# Mutating a nanobody against ribosomal silencing factor RsfS

Target, bacterial RsfS: MIAEKPLAEQDEKKIFLIKDLLEDKKAENIVILDLREISSVTDTMVVASGHSDRHVQAVSEFLLQEMKKHGFYPLGSEGLQGGRWALLDYGEIVVHVFYDEVRQHYDLEGVWRDAPVIFDGRGTENNYSVTE

Starting nanobody (VHH): QVQLVESGGGLVQPRGSLRLSCAASGFTSSILLESWYRQAPGKEREMVSTILVVFGLTNYSDSVKGRFTISRDNAKNTVYLHMNSLKPEDTAVYYCNAFTPTGEPWGQGTQVTVSS

Folding the sequences together gives this model.
């Protein structure tokens, strides 16, 4: 089920920048989740996949560098070298980039199934998907 | 390295309840998610429940949905599996697992036996 509240203007700009950068590096199955009524830690979770450990590394490093050029610095980052799960914490927005096999193995789609969806790029070869 | 220690297993009557604990210790790293798996004799290990640690989002296998609840005490770095309405087919060794940026450690397992 998708229910959307208006995003703050600053958050919306940052979210769409992240989405565009992920698409530029051909990250797969991008989904953006609204956590504002679920979590007190962050407002938005951005999830994407890479098809290999090197792809995950490249996507996450590119995102980190390009966000800095736009003046956005993470509060923390983890896992960028490992290529299985990279975490970029921008405070109100947290970005996860997974090796696709890890995402499937842990059934991560089931974990966030009930979170409201801001953008859903899952399940298509053209990186755009409507509702599940 | 994160180390995981399960506890709380035992012998319980059908339709009874039990709470498993999985305490995380060792070198501090972010834990993205923690999972409970189980393995009955002669069967493959299967996922029971998963929790996304920071956000509290949860998932359950169909066989336990509505009967088991996963939760986490972040201050104690401990995840719990609250098992209700237990059935003989829930008999298994239960393992906890964590997914971290540097590894995916497993606990040693705790036995749950449901018998009449």
């Amino acid at each position: 089920m998708i229910a959307e509240k208006p995003l703050a203007e600053q958050d919306e700009k940052k979210i769409f920048l992240i989405k565009d950068l992920l698409e530029d590096k051909k990250a797969e199955n991008i989904v953006i989740l609204d956590l504002r009524e679920i979590s007190s830690v962050t407002d938005t979770m951005v999830v994407a996949s890479g098809h290999s450990d090197r792809h995950v590394q490249a996507v996450s490093e590119f995102l980190l560098q390009e966000m800095k050029k736009h003046g956005f610095y993470p509060l923390g980052s983890e896992g960028l070298q490992g290529g299985r799960w990279a975490l970029l914490d921008y405070g109100e927005i947290v970005v996860h980039v997974f090796y696709d096999e890890v995402r499937q193995h842990y059934d991560l789609e089931g974990v966030w199934r009930d979170a409201p969806v801001i953008f859903d790029g899952r399940g298509t070869e053209n990186n755009y998907s409507v509702t599940e | 390295q994160v180390q995981l220690v399960e506890s709380g297993g035992g012998l319980v009557q059908p339709r009874g309840s039990l709470r498993l604990s999985c305490a995380a210790s060792g070198f501090t790293s972010s834990i993205l998610l923690e999972s409970w798996y189980r393995q009955a004799p002669g069967k493959e290990r299967e996922m029971v429940s998963t929790i996304l640690v920071v956000f509290g989002l949860t998932n359950y296998s169909d066989s336990v949905k509505g009967r088991f609840t996963i939760s986490r005490d972040n201050a104690k770095n401990t995840v719990y599996l609250h098992m209700n309405s237990l059935k003989p087919e829930d008999t298994a060794v239960y393992y906890c697992n964590a997914f971290t940026p540097t590894g995916e450690p497993w606990g040693q397992g705790t036995q749950v036996t449901v018998s009449s």

The site on RsfS spans strands bearing M45, E78, W85, H96 and F98, helical residues including V102, Y106, L108 and V111, and loops carrying V41, R84 and D107. It mixes aromatic and aliphatic side chains with several charges.

Each chain is numbered sequentially, without an antibody numbering scheme. Every mutation is in the nanobody, and each mutant is compared with the working design, the best so far. All structures and outcomes come from computer prediction, and nothing is measured in a laboratory.

## F99W

What happens when F99 in CDR3 becomes tryptophan?

Result: The mutant ranks worse. F99 nestles against target W85, V102 and Y106, whereas the tryptophan version cannot be placed confidently on RsfS. The double ring may be too large for that space.

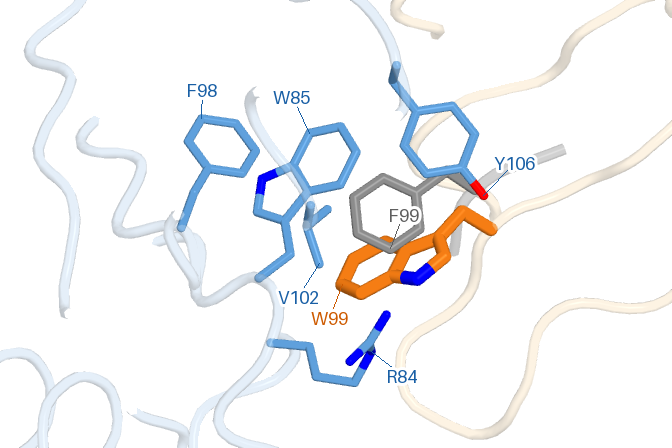
F99W near target W85, V102 and Y106, with the old side chain gray, the new one orange and target residues blue. Throughout, dashed lines are the polar contacts of just the one model drawn; the text goes by what most predictions agree on, which may be fewer bonds.

## E104R

How does reversing a CDR3 charge with E104R affect the design?

Result: The calculation disfavors it. E104 forms a salt bridge with target R84 and a hydrogen bond with target Y106. Arginine yields no reliable complex, plausibly because it sets one positive charge against another.

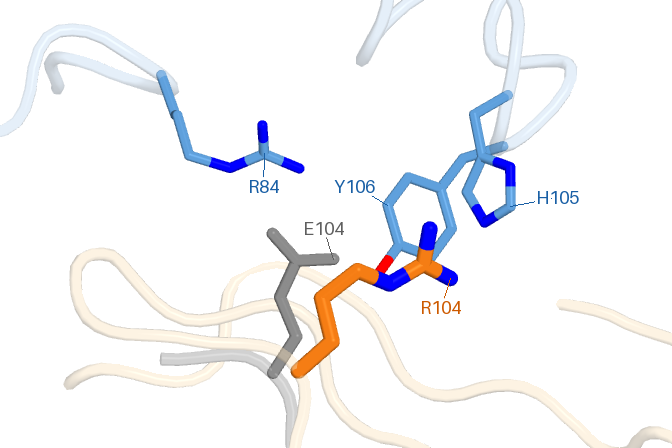
E104R overlaid on the earlier design's pose, beside target R84, H105 and Y106.

## S30T + L52M + P101L

What follows from one mutation in each CDR, S30T + L52M + P101L?

Result: This mutant is predicted to bind far better and becomes the working design. T30 keeps serine's hydrogen bond to target E78. M52 retains target M45 and V111 and adds H96, while L101 reaches target W85 as well as E78. Elsewhere, binder L33 gains target L108, and binder F55 loses target M45. Broader nonpolar contact probably helps, though this comparison cannot divide the credit.

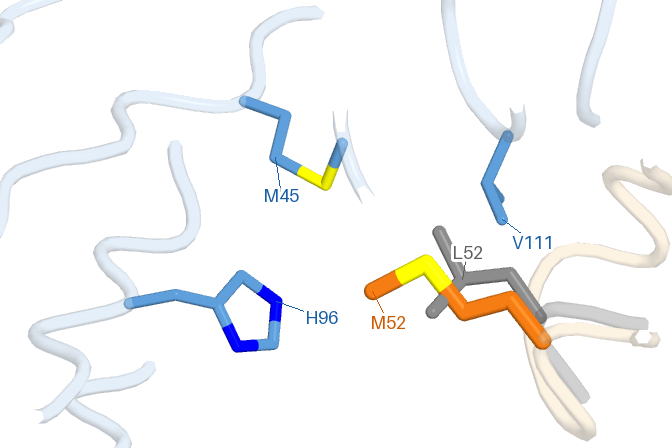
L52M with target M45, H96 and V111.

## L33V + N59H + A98S

How do L33V in CDR1, N59H in CDR2 and A98S in CDR3 fare together?

Result: They rank far worse. In the working design, L33 rests on target Y106 and L108, N59 hydrogen-bonds to target D107, and A98 only grazes target Y106. The mutant's placement is uncertain. Shortening the leucine or disturbing the hydrogen bond could each contribute.

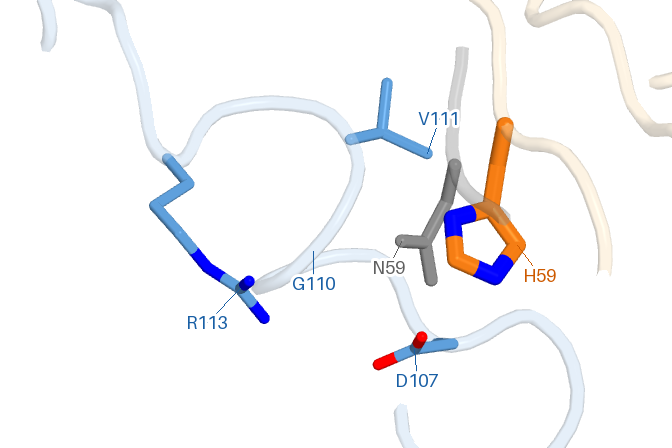
N59H with target D107, G110, V111 and R113.

## T30S

What does returning CDR1 position 30 to serine do?

Result: T30S is predicted to bind worse. T30 hydrogen-bonds to target E78, while S30 now just brushes target W85. Serine makes that bond in the starting design, so threonine's methyl group may help orient the hydroxyl in the present surroundings.

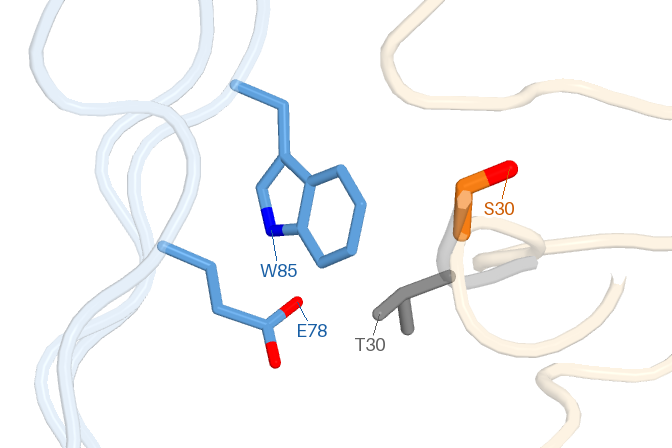
T30S beside target E78 and W85.

## S35V

How does the design respond when S35 in CDR1 becomes valine?

Result: The calculation favors S35V, and it is carried forward. Serine scarcely reaches target Y106, but valine sits against it. A small nonpolar side chain probably suits the aromatic ring better than a hydroxyl does.

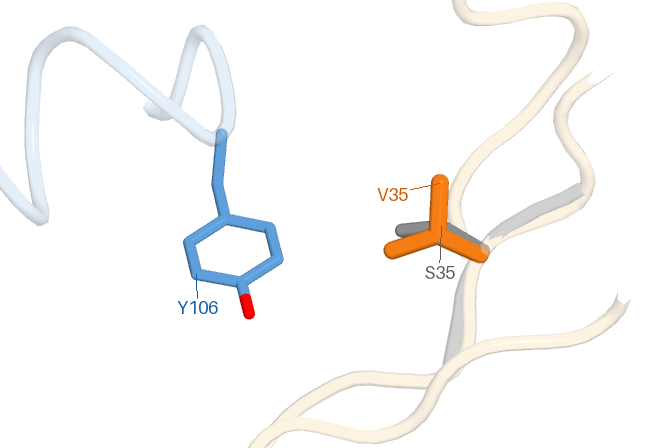
S35V beside target Y106.

## A98T + F99G + L101Y

What comes of remodelling CDR3 with A98T + F99G + L101Y?

Result: Predicted binding is far worse. A98 has little contact to lose, but F99 and L101 both lean on target W85, and the mutant has no dependable binding geometry. Glycine removes an entire ring and loosens the backbone, making it a likely but unproven cause.

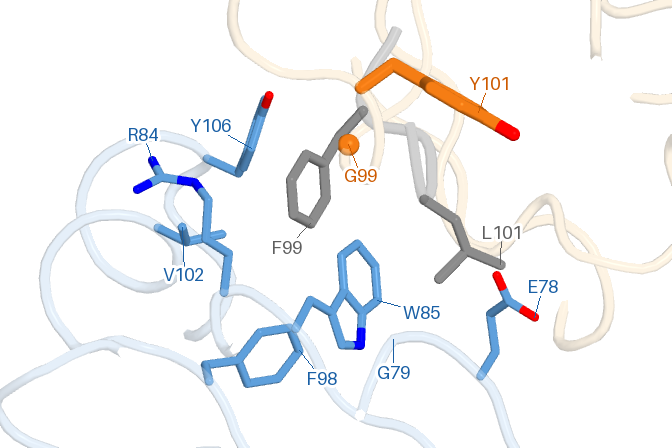
F99G and L101Y with target E78, W85, V102 and Y106.

## L33Y

What if L33 in CDR1 becomes tyrosine?

Result: L33Y is strongly disfavored by the calculation. Leucine fits against target Y106 and L108, whereas tyrosine leaves the arrangement of the complex unresolved. A rigid ring with a polar tip may be hard to accommodate on this nonpolar patch.

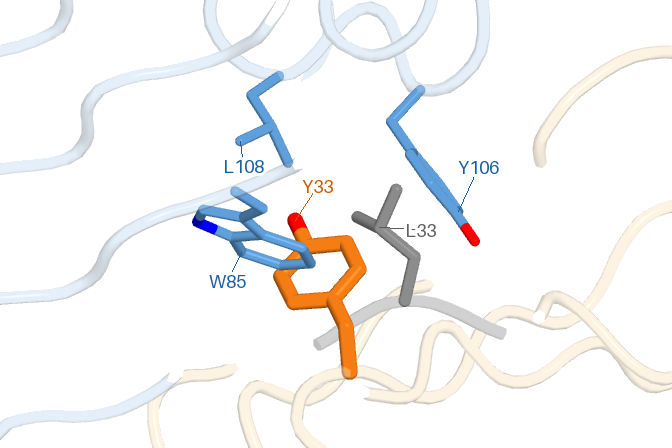
L33Y near target W85, Y106 and L108.

## L33V + V54A + F99G

What is the effect of a smaller side chain in each CDR, L33V + V54A + F99G?

Result: The combination ranks far worse. It trims the side chains that meet target L108 (binder L33), target V41 (binder V54) and target W85 and V102 (binder F99). No convincing complex emerges. Lost hydrophobic surface is a reasonable explanation, although no single mutation is isolated.

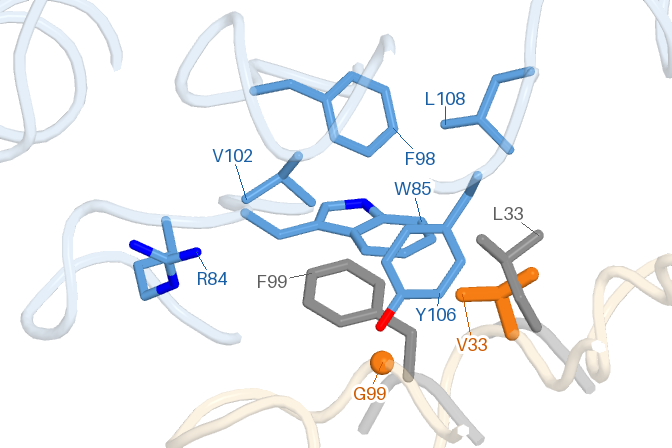
F99G and L33V with target W85, V102, Y106 and L108.

## T100F

How does phenylalanine fare in place of T100 in CDR3?

Result: It ranks worse. T100 skims target W85, and F100 finds no lasting partner. Binder L33 and M52 gain contact with target W85, but binder L101 loses it and binder L32 loses target F98. The ring seems to disturb its neighbors without contributing a contact of its own.

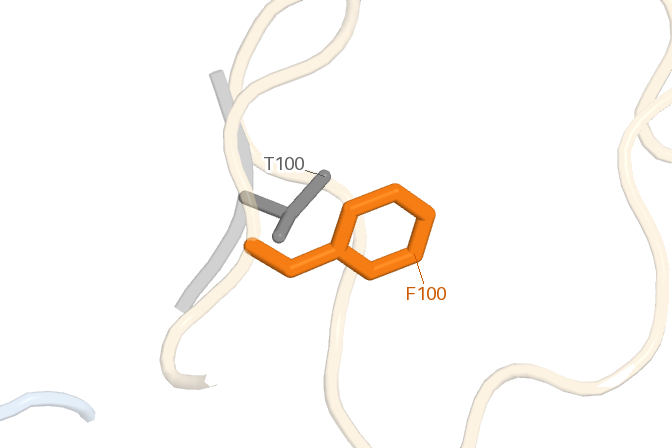
T100F, with no target residue close enough to draw.

## L33F

What happens with phenylalanine at CDR1 position 33?

Result: L33F is predicted to bind worse. Like leucine, it contacts target Y106 and L108, but binder N59 loses its hydrogen bond to target D107. The extra bulk may shift the interface. The larger penalty for L33Y suggests that a hydroxyl adds a further cost.

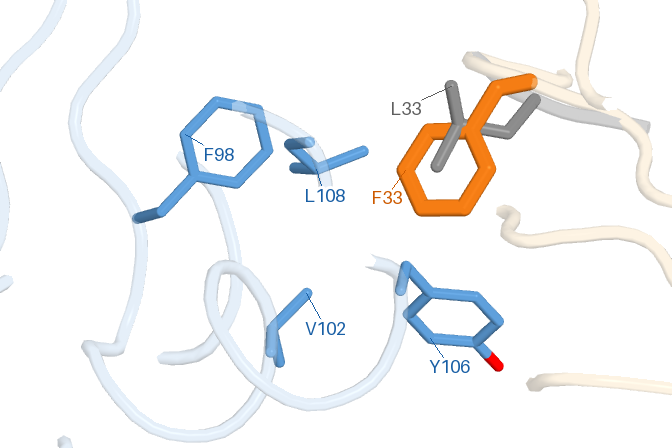
L33F with target F98, V102, Y106 and L108.

## N59P + N97F + F99V

Where does N59P in CDR2, combined with N97F + F99V in CDR3, rank?

Result: The mutant ranks far worse. N97 has only a glancing contact with target Y106 beforehand, and the new contacts cannot be assigned with confidence. Proline lacks the amide that N59 offers target D107, and valine lacks the reach of F99. Either loss, or crowding by binder F97, could be responsible.

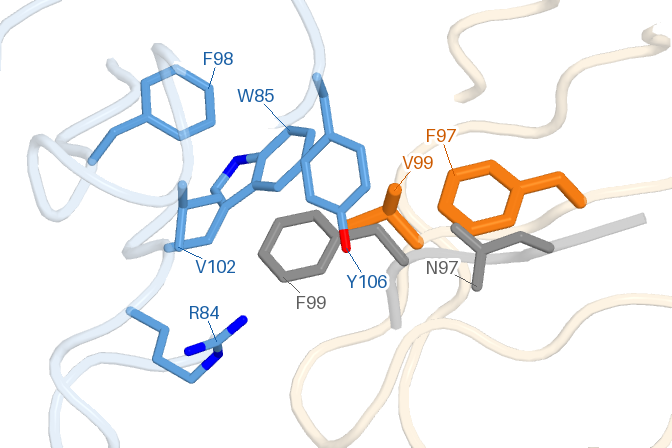
F99V and N97F near target W85, F98, V102 and Y106.

## L101T

What does threonine do in place of L101 in CDR3?

Result: The calculation strongly disfavors L101T. Contact with target E78 survives, but contact with target W85 disappears. The shorter, more polar threonine apparently cannot cover the tryptophan ring as leucine does.

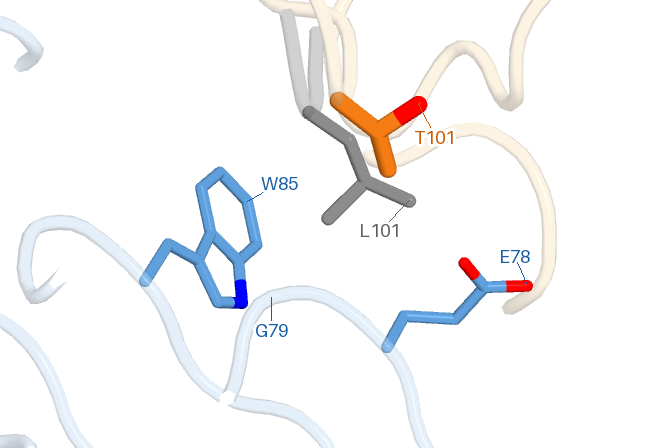
L101T with target E78, G79 and W85.

## L32V

How does shortening L32 in CDR1 to valine play out?

Result: L32V is predicted to bind far worse. Leucine spans target W85 and F98, while valine reaches only W85. Both side chains are hydrophobic, so length and shape appear to matter here.

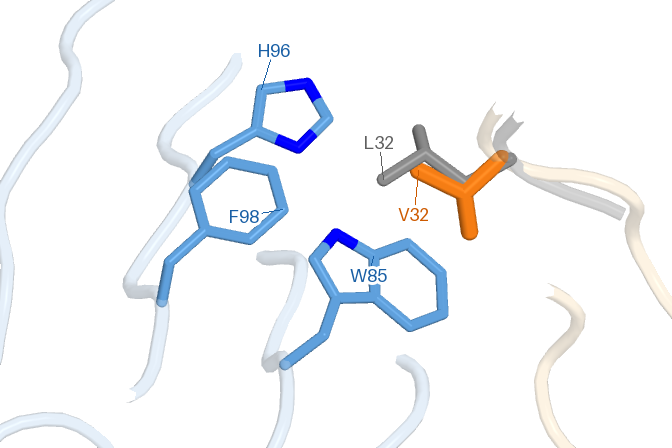
L32V with target W85, H96 and F98.

## L101K

What if CDR3 position 101 carries lysine?

Result: L101K ranks worse. Despite their opposite charges, lysine hardly meets target E78, and leucine's contact with target W85 is gone. Binder L32 also loses target F98. Meanwhile, binder L33 and M52 pick up target W85, and binder F55 gains a backbone hydrogen bond to target S39. These gains may explain why the penalty is milder than for threonine.

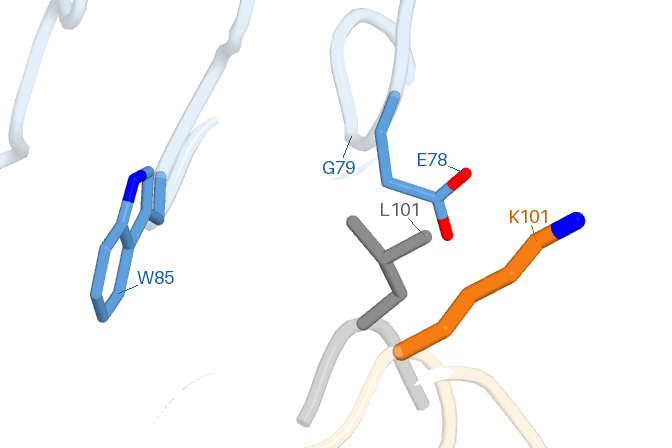
L101K beside target E78, G79 and W85.

## L32D + L57V + E104Q

How does L32D + L57V + E104Q, spread across the three CDRs, compare?

Result: It is heavily disfavored by the calculation. Aspartate puts a charge where L32 meets target W85 and F98, valine shortens the side chain lying on target V111 and W112, and glutamine cannot form the salt bridge to target R84. The modelled complex is unreliable, and any of the three may contribute.

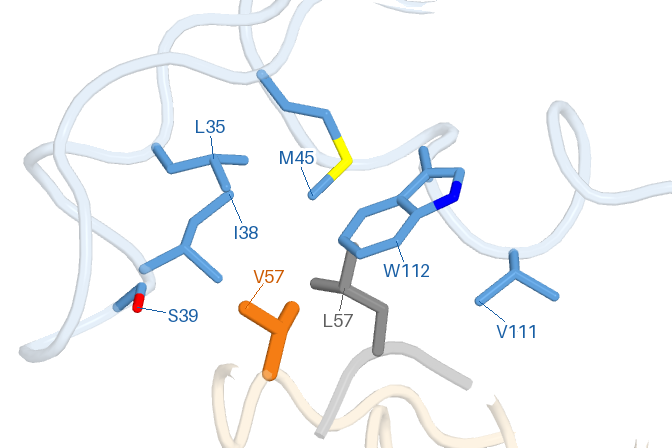
L57V near target I38, M45, V111 and W112.

## T30H + F55Y + T58K

What happens when T30H in CDR1 joins F55Y + T58K in CDR2?

Result: The mutant ranks better and becomes the working design. Y55 keeps target V41, T42 and H96, trades target V94 for L35 and M45, and adds a hydrogen bond to H96. H30 gives up the bond to target E78, and K58, like threonine, only brushes target G110 and V111. Binder M52 loses target M45 and H96. The tyrosine's new contacts offer a plausible explanation, but none of these mutations is tested alone.

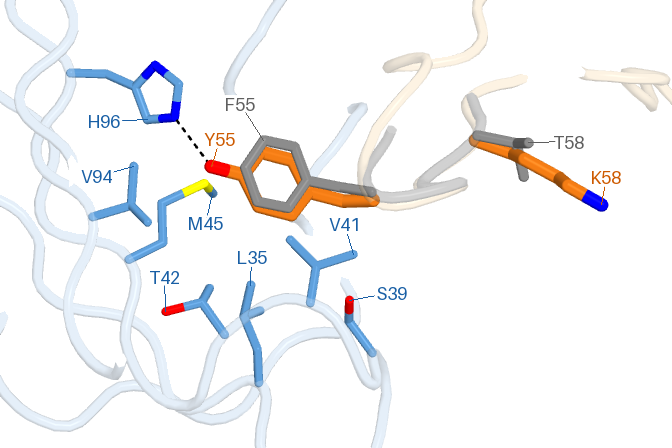
F55Y and T58K with target L35, V41, T42, M45 and H96.

## The final design

The best design overall is this last mutant: QVQLVESGGGLVQPRGSLRLSCAASGFTSHILLEVWYRQAPGKEREMVSTIMVVYGLKNYSDSVKGRFTISRDNAKNTVYLHMNSLKPEDTAVYYCNAFTLTGEPWGQGTQVTVSS

It carries S30H + S35V + L52M + F55Y + T58K + P101L, ranks far better than the start and has a confidently predicted interface.

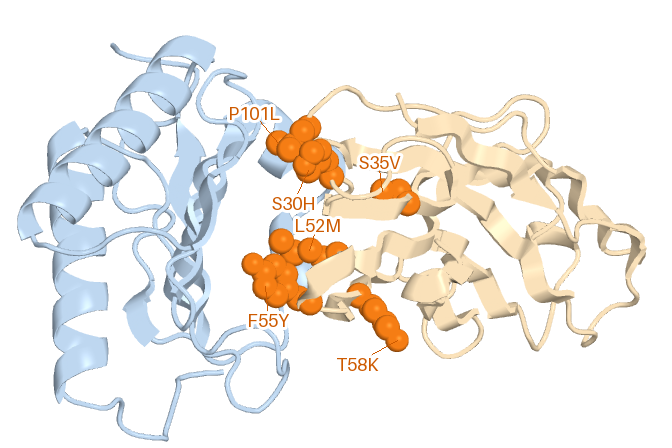
The final complex, with RsfS pale blue, the nanobody pale orange and side chains that differ from the start as orange spheres.

## What RsfS wants from a binder

The predictions favor closely fitted nonpolar side chains around target W85 and Y106. Leucines at binder positions 32 and 101 cover the tryptophan, binder L33 and V35 meet the tyrosine, and binder F99 bridges the two. In CDR2, M52 and L57 lie against target V111, while V54 and Y55 meet target V41, though these positions are never varied singly.

Polar contacts complete the favored interface. Binder E104 supplies an acid for target R84, binder N59 an amide for target D107 and R113, and binder Y55 a hydrogen bond to target H96. The bond from binder position 30 to target E78 appears dispensable, since the final design lacks it.

The predictions argue against larger aromatic side chains at binder positions 33, 99 and 100, a shorter one at 32, threonine or lysine at 101, and a positive charge at 104.